Mutating a nanobody against an archaeal RNA methyltransferase

The target is a putative ribosomal RNA large subunit methyltransferase H from Archaea, possibly one domain of it: MIKIAALGKIRDPHIKAVFEEYVKRLKTSIARVEIETVKDGKRLLKRLKKEDLVVVLDREGSCLSSVELAGFIREHMLTRDILFIIGGPEGLDEDLLKRADHRLSLSKMTFTSQMTCLILIEQLYRAFTIIKGGSYHR

The starting nanobody, numbered sequentially along its chain: QVQLQESGGGLVQAGGSLRLSCAASGNISSFDFVGWYRQAPGKEREFVAGILYGNLIYADSVKGRFTISRDNAKNTVYLQMNSLKPEDTAVYYCAARLESIRKTYWGQGTQVTVSS

The two are predicted to dock like this:
């Protein structure tokens, strides 16, 4: 199972519409994808299980190619739950950073949390098409 | 509680073939994922082949040489390994995942040794 926990809301209606389109594609491609907006990192931290593979999105994290992300997903998602955490306007809680099993970066550039959500969902869809051998990734 | 038991490992010369079996104590068709991982000495466990929601998926290193299949009546998953290479030498593990309870079951492993 893939879970996405965002510490901020998508307010822009155009970003939200594109995000929801990729959510729909993911759900038709994969049986188990969950996405939620959480109010704060302390509540999220209390709900984490030991067996969860916690991945924080952080500018200082490892920057992967789309093929490398697909390999990471294939290696872990088949036997574990993967939780991606996207920080809100106030950033990520230090206790969440300490709990994280991996820190990934989408870019050295800074993005809004809304754009980070959109980029992540598109890259997850791309990763699954790579795993299944689809033509979306070129 | 599900138990998985691998069989069919052994010693084979390069270019040879082996067929691994993984017998499940439960209904194999109920799992969201069933498949094979392997671990060579001094290396991390790596994905080999699987059936994910009915779709066959393979690691790049085994595509075209290995074929995964299942027999639901026998509750068994098979890995047909052809054109074996010394690099295929590892302990092969069967895995099955049931997403409804978020649980993964692992077999004990079977040794495959490919001599040059």
């Amino acid at each position: 199972m893939i879970k996405i926990a965002a510490l901020g809301k998508i307010r822009d209606p155009h970003i939200k519409a594109v995000f929801e389109e990729y959510v729909k594609r993911l759900k038709t491609s994969i049986a188990r994808v969950e996405i939620e907006t959480v109010k704060d990192g302390k509540r999220l931290l209390k709900r984490l299980k030991k067996e969860d593979l916690v991945v924080v999105l952080d500018r200082e994290g490892s920057c992967l190619s789309s093929v490398e992300l697909a390999g990471f997903i294939r290696e872990h998602m088949l036997t574990r739950d993967i939780l991606f955490i996207i920080g809100g306007p106030e950033g990520l809680d230090e206790d969440l950073l300490k709990r994280a099993d991996h820190r990934l970066s989408l870019s050295k550039m800074t993005f809004t949390s809304q754009m980070t959500c959109l980029i992540l969902i598109e890259q997850l869809y791309r990763a699954f098409t790579i795993i299944k051998g689809g033509s979306y990734h070129r | 509680q599900v138990q998985l038991q691998e069989s069919g490992g052994g010693l084979v010369q390069a270019g040879g073939s082996l067929r691994l079996s993984c017998a499940a104590s439960g209904n194999i068709s109920s799992f969201d994922f069933v498949g094979w991982y392997r671990q060579a000495p001094g290396k991390e466990r790596e994905f080999v082949a699987g059936i994910l929601y009915g779709n066959l998926i393979y690691a790049d290193s085994v595509k075209g040489r290995f074929t995964i299949s299942r027999d639901n009546a026998k509750n068994t998953v098979y890995l047909q390994m052809n054109s074996l290479k010394p690099e295929d030498t590892a302990v092969y593990y069967c895995a099955a995942r049931l997403e409804s309870i978020r649980k993964t079951y692992w077999g004990q492993g079977t040794q495959v040794t490919v001599s040059s």

Nothing here is measured at the bench; all structures and effects on binding are computed predictions.

The first mutant changes the binder's Leu52 to Tyr, in CDR2, where the leucine rests against the target's Leu78. The result is a predicted gain, and this mutant becomes the current lead. Tyr52 keeps Leu78 and also reaches the target's Ile30 and Met77. Elsewhere, the binder's Tyr37 gains a hydrogen bond to the backbone of target Glu75, and its Tyr53 gains one to target Arg32, though a few other contacts lapse. The larger ring probably covers more of this hydrophobic patch than leucine can.

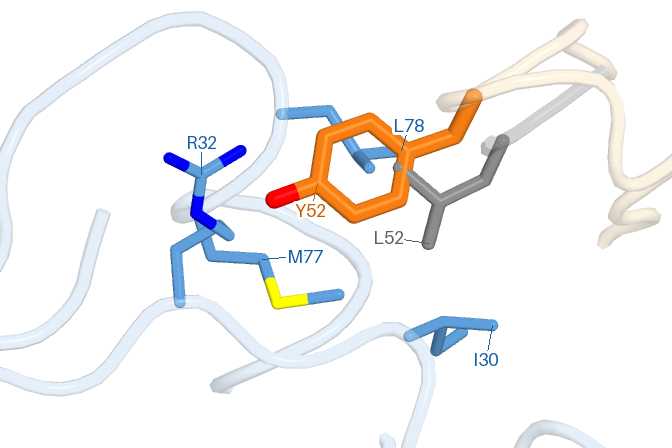
Leu52 to Tyr, with the old side chain in gray, the new one in orange, and target residues Ile30, Arg32, Met77 and Leu78 in blue. Dashes in these pictures mark polar contacts in a single prediction; some don't hold up in repeat predictions, and the text doesn't count them.

Next comes Arg97 to Tyr, in CDR3. The arginine lies against the target's Thr79 and Arg80, hydrogen-bonds to the Thr79 backbone and forms a salt bridge with Asp81. A large predicted loss follows. The complex cannot be modelled reliably, so there are no new contacts to read, but a neutral ring presumably cannot replace the charge pairing with Asp81.

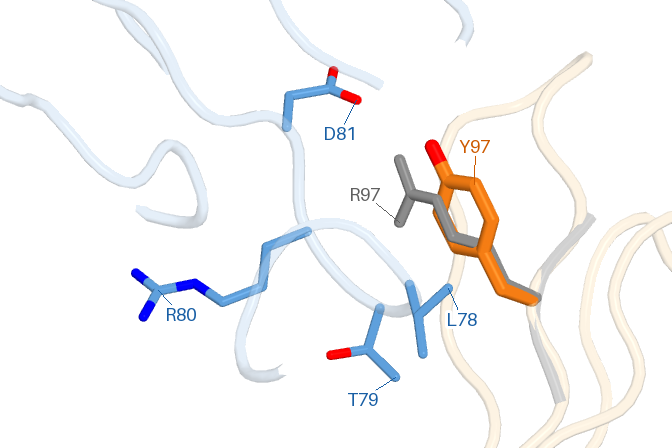
Arg97 to Tyr, overlaid on the earlier design's pose, with target Leu78, Thr79, Arg80 and Asp81.

Ile57 to Val shortens a CDR2 side chain that touches the target's Arg74 and Ile131. This is a predicted loss. Val57 retains only Ile131, and although new contacts form with target Phe128 and Lys132, the binder's Tyr52 loses Met77 and the hydrogen bonds recently made by its Tyr37 and Tyr53 disappear. Valine may be too short to fill the space, letting its neighbors shift.

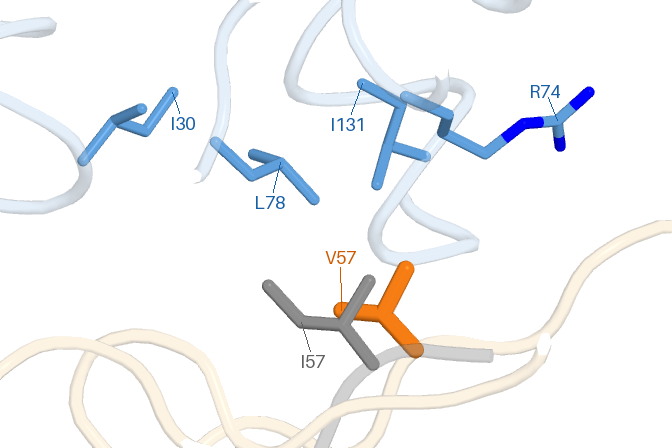
Ile57 to Val, with target Ile30, Arg74, Leu78 and Ile131.

In CDR1, Phe33 to Tyr adds a hydroxyl to a ring that contacts the target's Leu78 and Thr79. Predicted binding is essentially unchanged, and the current lead stays. Tyr33 holds Leu78 but not Thr79, while contacts around the binder's Tyr52 and Tyr53 reshuffle. The hydroxyl finds no hydrogen-bond partner on the target, which may be why it adds nothing.

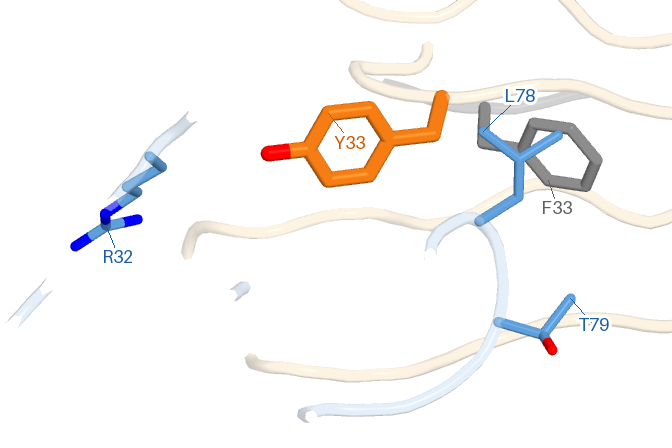
Phe33 to Tyr, with target Arg32, Leu78 and Thr79.

Arg97 to Ile puts a branched hydrocarbon in place of the binder side chain that engages the target's Thr79, Arg80 and Asp81. The predicted loss is large, and no dependable binding geometry emerges. Isoleucine has neither a charge nor a side-chain hydrogen-bond donor, so hydrophobic contact alone seems insufficient here.

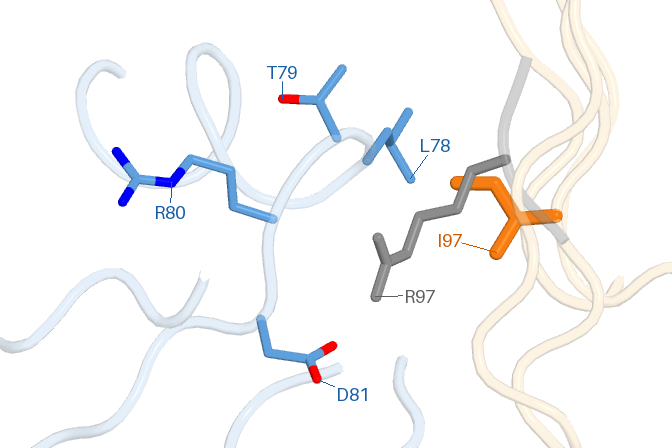
Arg97 to Ile, with target Leu78, Thr79, Arg80 and Asp81.

With Arg97 to Lys, an amine replaces the guanidinium group of the residue that links the target's Thr79 backbone and Asp81. The model gives a predicted loss, smaller than with tyrosine or isoleucine. Lys97 keeps the salt bridge and still touches Thr79, but its hydrogen bond moves to the Arg80 backbone, and the binder's Tyr53 lets go of target Arg32. Positive charge appears to preserve the pose, while arginine's broad, flat tip probably suits the arrangement of acceptors better.

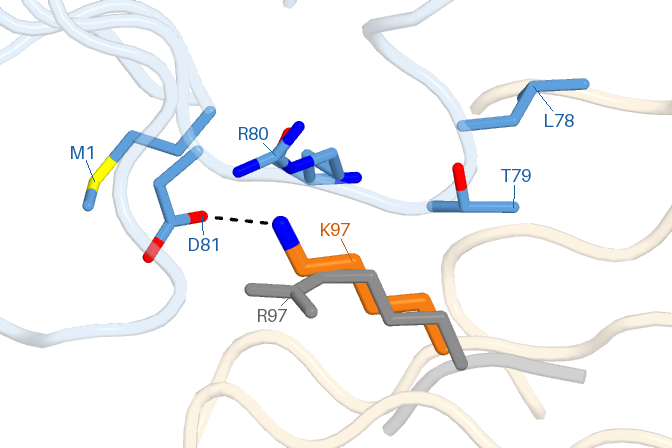
Arg97 to Lys, with target Met1, Leu78, Thr79, Arg80 and Asp81.

The next mutant combines Ile57 to Leu with Arg102 to Ala. Ile57 touches the target's Arg74 and Ile131. Arg102, in CDR3, forms salt bridges with the target's Glu34 and Asp81 but sits near the like charge of Lys3. Together they give a predicted gain, and both pass into the current lead. Leu57 keeps Ile131 and exchanges Arg74 for Leu78, while Ala102 only grazes Lys49 and Asp81. The binder's Glu99 regains contact with target Met1 and no longer crowds the negative Asp81. Better hydrophobic fit or relief of repulsion could explain the result, but neither mutation is tested alone.

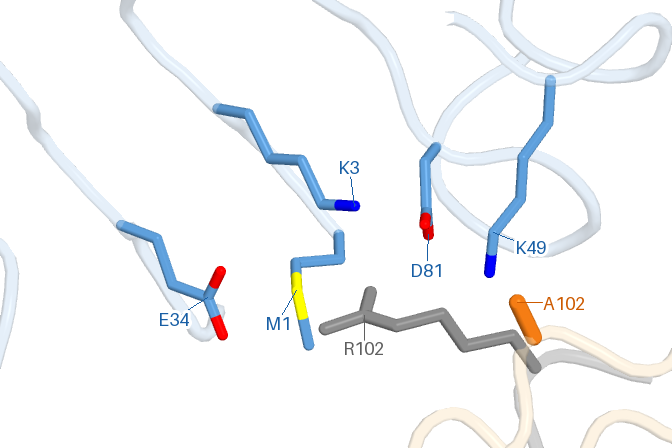
Arg102 to Ala, with target Met1, Lys3, Glu34, Lys49 and Asp81.

Arg97 to Phe follows, at the binder position that still bonds to the target's Thr79 backbone and Asp81. It brings a large predicted loss, with the nanobody's placement left uncertain. As with tyrosine, aromatic bulk seems no substitute for a positive hydrogen-bond donor.

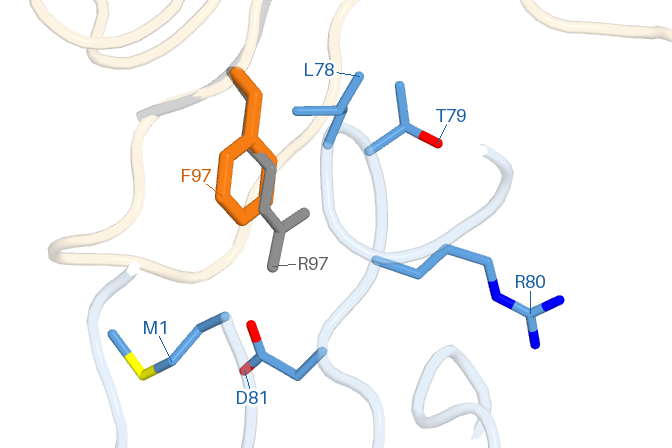
Arg97 to Phe, overlaid on the earlier design's pose, with target Met1, Leu78, Thr79, Arg80 and Asp81.

Tyr58 to Asp and Arg97 to Asp are then made together. Tyr58, in CDR2, only brushes the target's Arg74, whereas Arg97 engages Thr79, Arg80 and Asp81. The pair produces a large predicted loss and no trustworthy model of the complex. Asp97 would bring a negative charge toward the target's Asp81, making it the likelier cause, but the effect of Asp58 cannot be separated out.

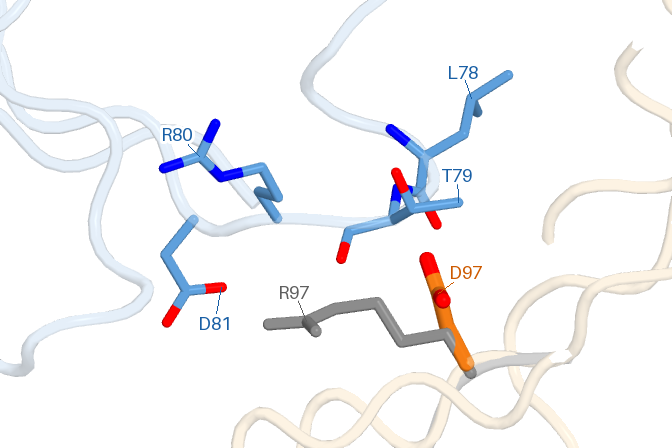
Arg97 to Asp, overlaid on the earlier design's pose, with target Leu78, Thr79, Arg80 and Asp81.

Arg97 to Ile returns, now alongside Leu57 and Ala102, with the arginine making the same contacts to the target's Thr79, Arg80 and Asp81. Again the outcome is a large predicted loss, and the pose is unresolved. Whatever those two mutations contribute, it does not appear to offset removing this charge.

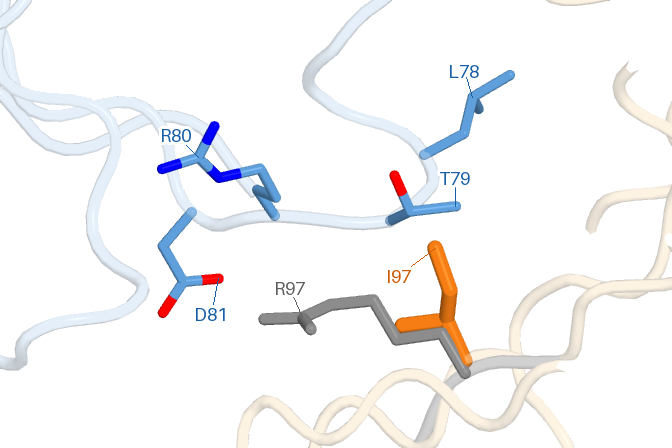
Arg97 to Ile, overlaid on the earlier design's pose, with target Leu78, Thr79, Arg80 and Asp81.

Asn55 to Tyr enlarges a CDR2 residue that leans on the target's Ile30. The prediction hardly moves, so Asn55 stays. Tyr55 touches the same Ile30 and nothing new, suggesting that the extra ring surface goes largely unused.

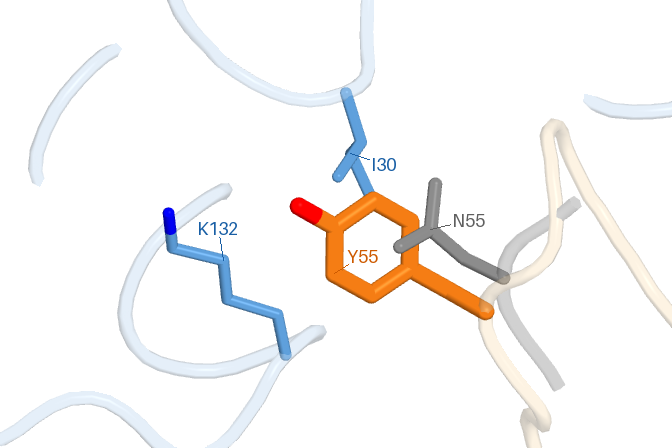
Asn55 to Tyr, with target Ile30 and Lys132.

Thr104 to Ser removes a methyl group from a CDR3 residue that sits against the target's Thr79 and hydrogen-bonds to its backbone. This mutant is predicted to be level with the current lead and is not carried forward. Ser104 keeps the hydrogen bond without the nonpolar contact, and the salt bridge from the binder's Asp60 to target Arg74 drops out. The hydroxyl common to both residues is probably the useful part.

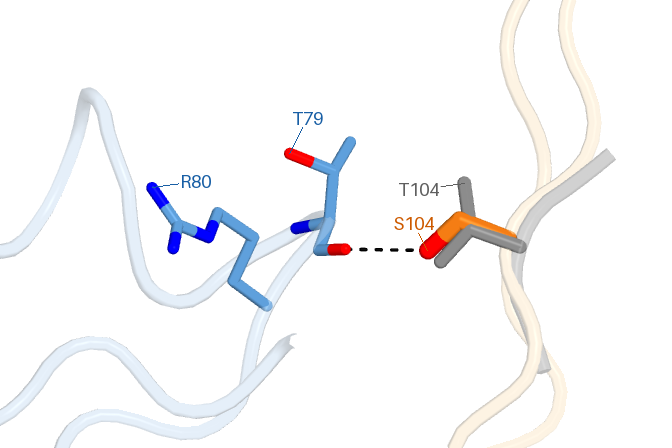
Thr104 to Ser, with target Thr79 and Arg80.

Another mutant pairs Phe33 to Tyr with Arg97 to Asn. Phe33 contacts the target's Leu78 and Thr79, and Arg97 engages Thr79, Arg80 and Asp81. A large predicted loss results, with no credible docked arrangement. Since Tyr33 alone was neutral in an earlier lead, Asn97 is the probable cause. Asparagine can donate hydrogen bonds, but it is short and uncharged.

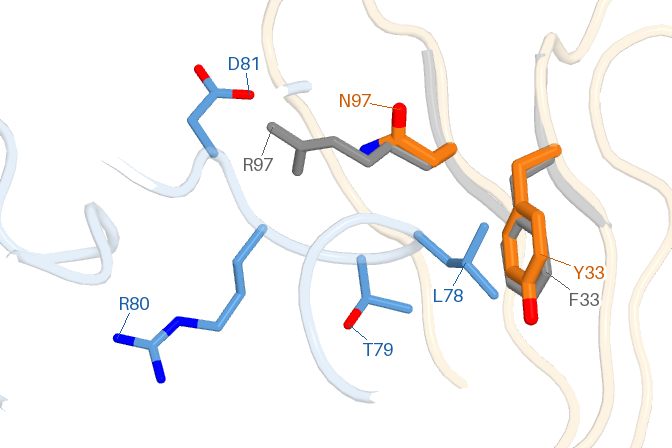
Arg97 to Asn and Phe33 to Tyr, overlaid on the earlier design's pose, with target Leu78, Thr79, Arg80 and Asp81.

Phe33 to Tyr is also combined with Tyr52 to Lys. In the current lead, Phe33 meets the target's Leu78 and Thr79, and Tyr52 covers Met77 and Leu78. The combination amounts to a predicted loss. Tyr33 keeps both partners. Lys52 retains Leu78, touches Ile30 and hydrogen-bonds to its backbone, but gives up Met77. The binder's Glu99 also loses target Met1, and its Tyr53 loses Arg32. Given the earlier neutral result for Tyr33, lysine is the more likely cause, perhaps because a slim, charged chain covers this hydrophobic patch less well than a ring.

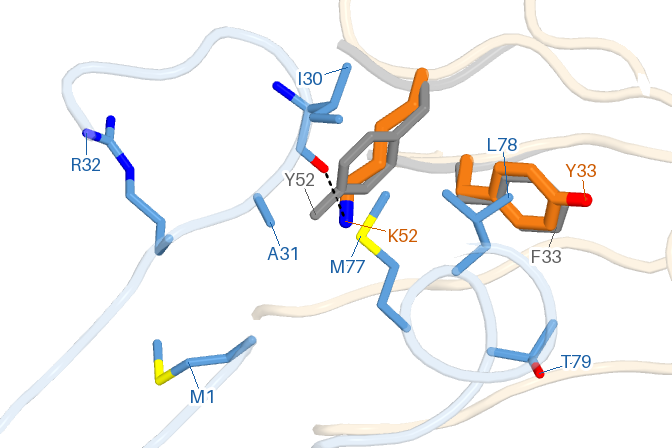
Tyr52 to Lys and Phe33 to Tyr, with target Met1, Ile30, Ala31, Arg32, Met77, Leu78 and Thr79.

Tyr53 to Arg replaces a CDR2 ring that lies against the target's Arg32. It yields a predicted gain and becomes the current lead. Arg53 hydrogen-bonds to the backbone of target Ile30, although it also places a positive charge near Arg32. The new bond may outweigh that repulsion, but the contacts alone do not settle the balance.

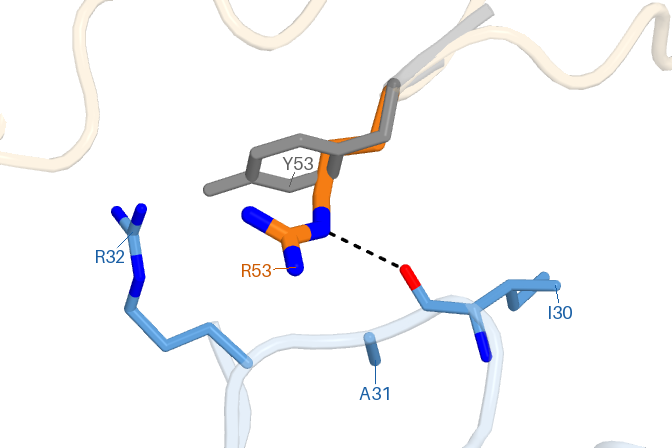
Tyr53 to Arg, with target Ile30, Ala31 and Arg32.

This last mutant is the best design overall. It carries Leu52 to Tyr, Tyr53 to Arg, Ile57 to Leu and Arg102 to Ala, and shows a large predicted gain over the start, with a confidently modelled interface.

Its sequence is: QVQLQESGGGLVQAGGSLRLSCAASGNISSFDFVGWYRQAPGKEREFVAGIYRGNLLYADSVKGRFTISRDNAKNTVYLQMNSLKPEDTAVYYCAARLESIAKTYWGQGTQVTVSS

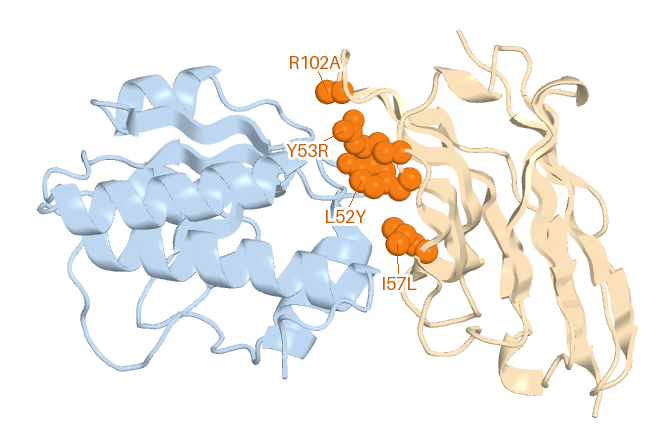
The final complex, with the target in pale blue, the binder in pale orange, and side chains that differ from the start as orange spheres.

The predictions favor a binder that grips the target's loop from Leu78 to Asp81. Its most sensitive tested position is 97, where arginine pairs with Asp81 and bonds to the Thr79 backbone. Lysine is a poorer substitute, and every mutant lacking a positive charge there suffers a large predicted loss. The binder's Phe33, Tyr37, Phe47 and Trp106 surround target Leu78 and Thr79, although among these only position 33 is varied, and it accepts tyrosine. At binder position 104, either threonine or serine supplies a hydroxyl for the Thr79 backbone.

Around the target's Met77, Leu78 and Ile131, the predictions favor ample hydrophobic surface: tyrosine at binder position 52 and leucine or isoleucine at 57. At the edges, they favor arginine at 53 reaching the target's Ile30 backbone. The final model also pairs the binder's Asp60 with target Arg74 and its Glu99 with Arg32, though neither is tested by mutation. Extra bulk at binder position 55 brings no predicted benefit, and the salt bridges of Arg102 appear dispensable, at least alongside Leu57. The changes to avoid are shortening position 57 to valine, probably placing lysine at 52, and above all replacing Arg97.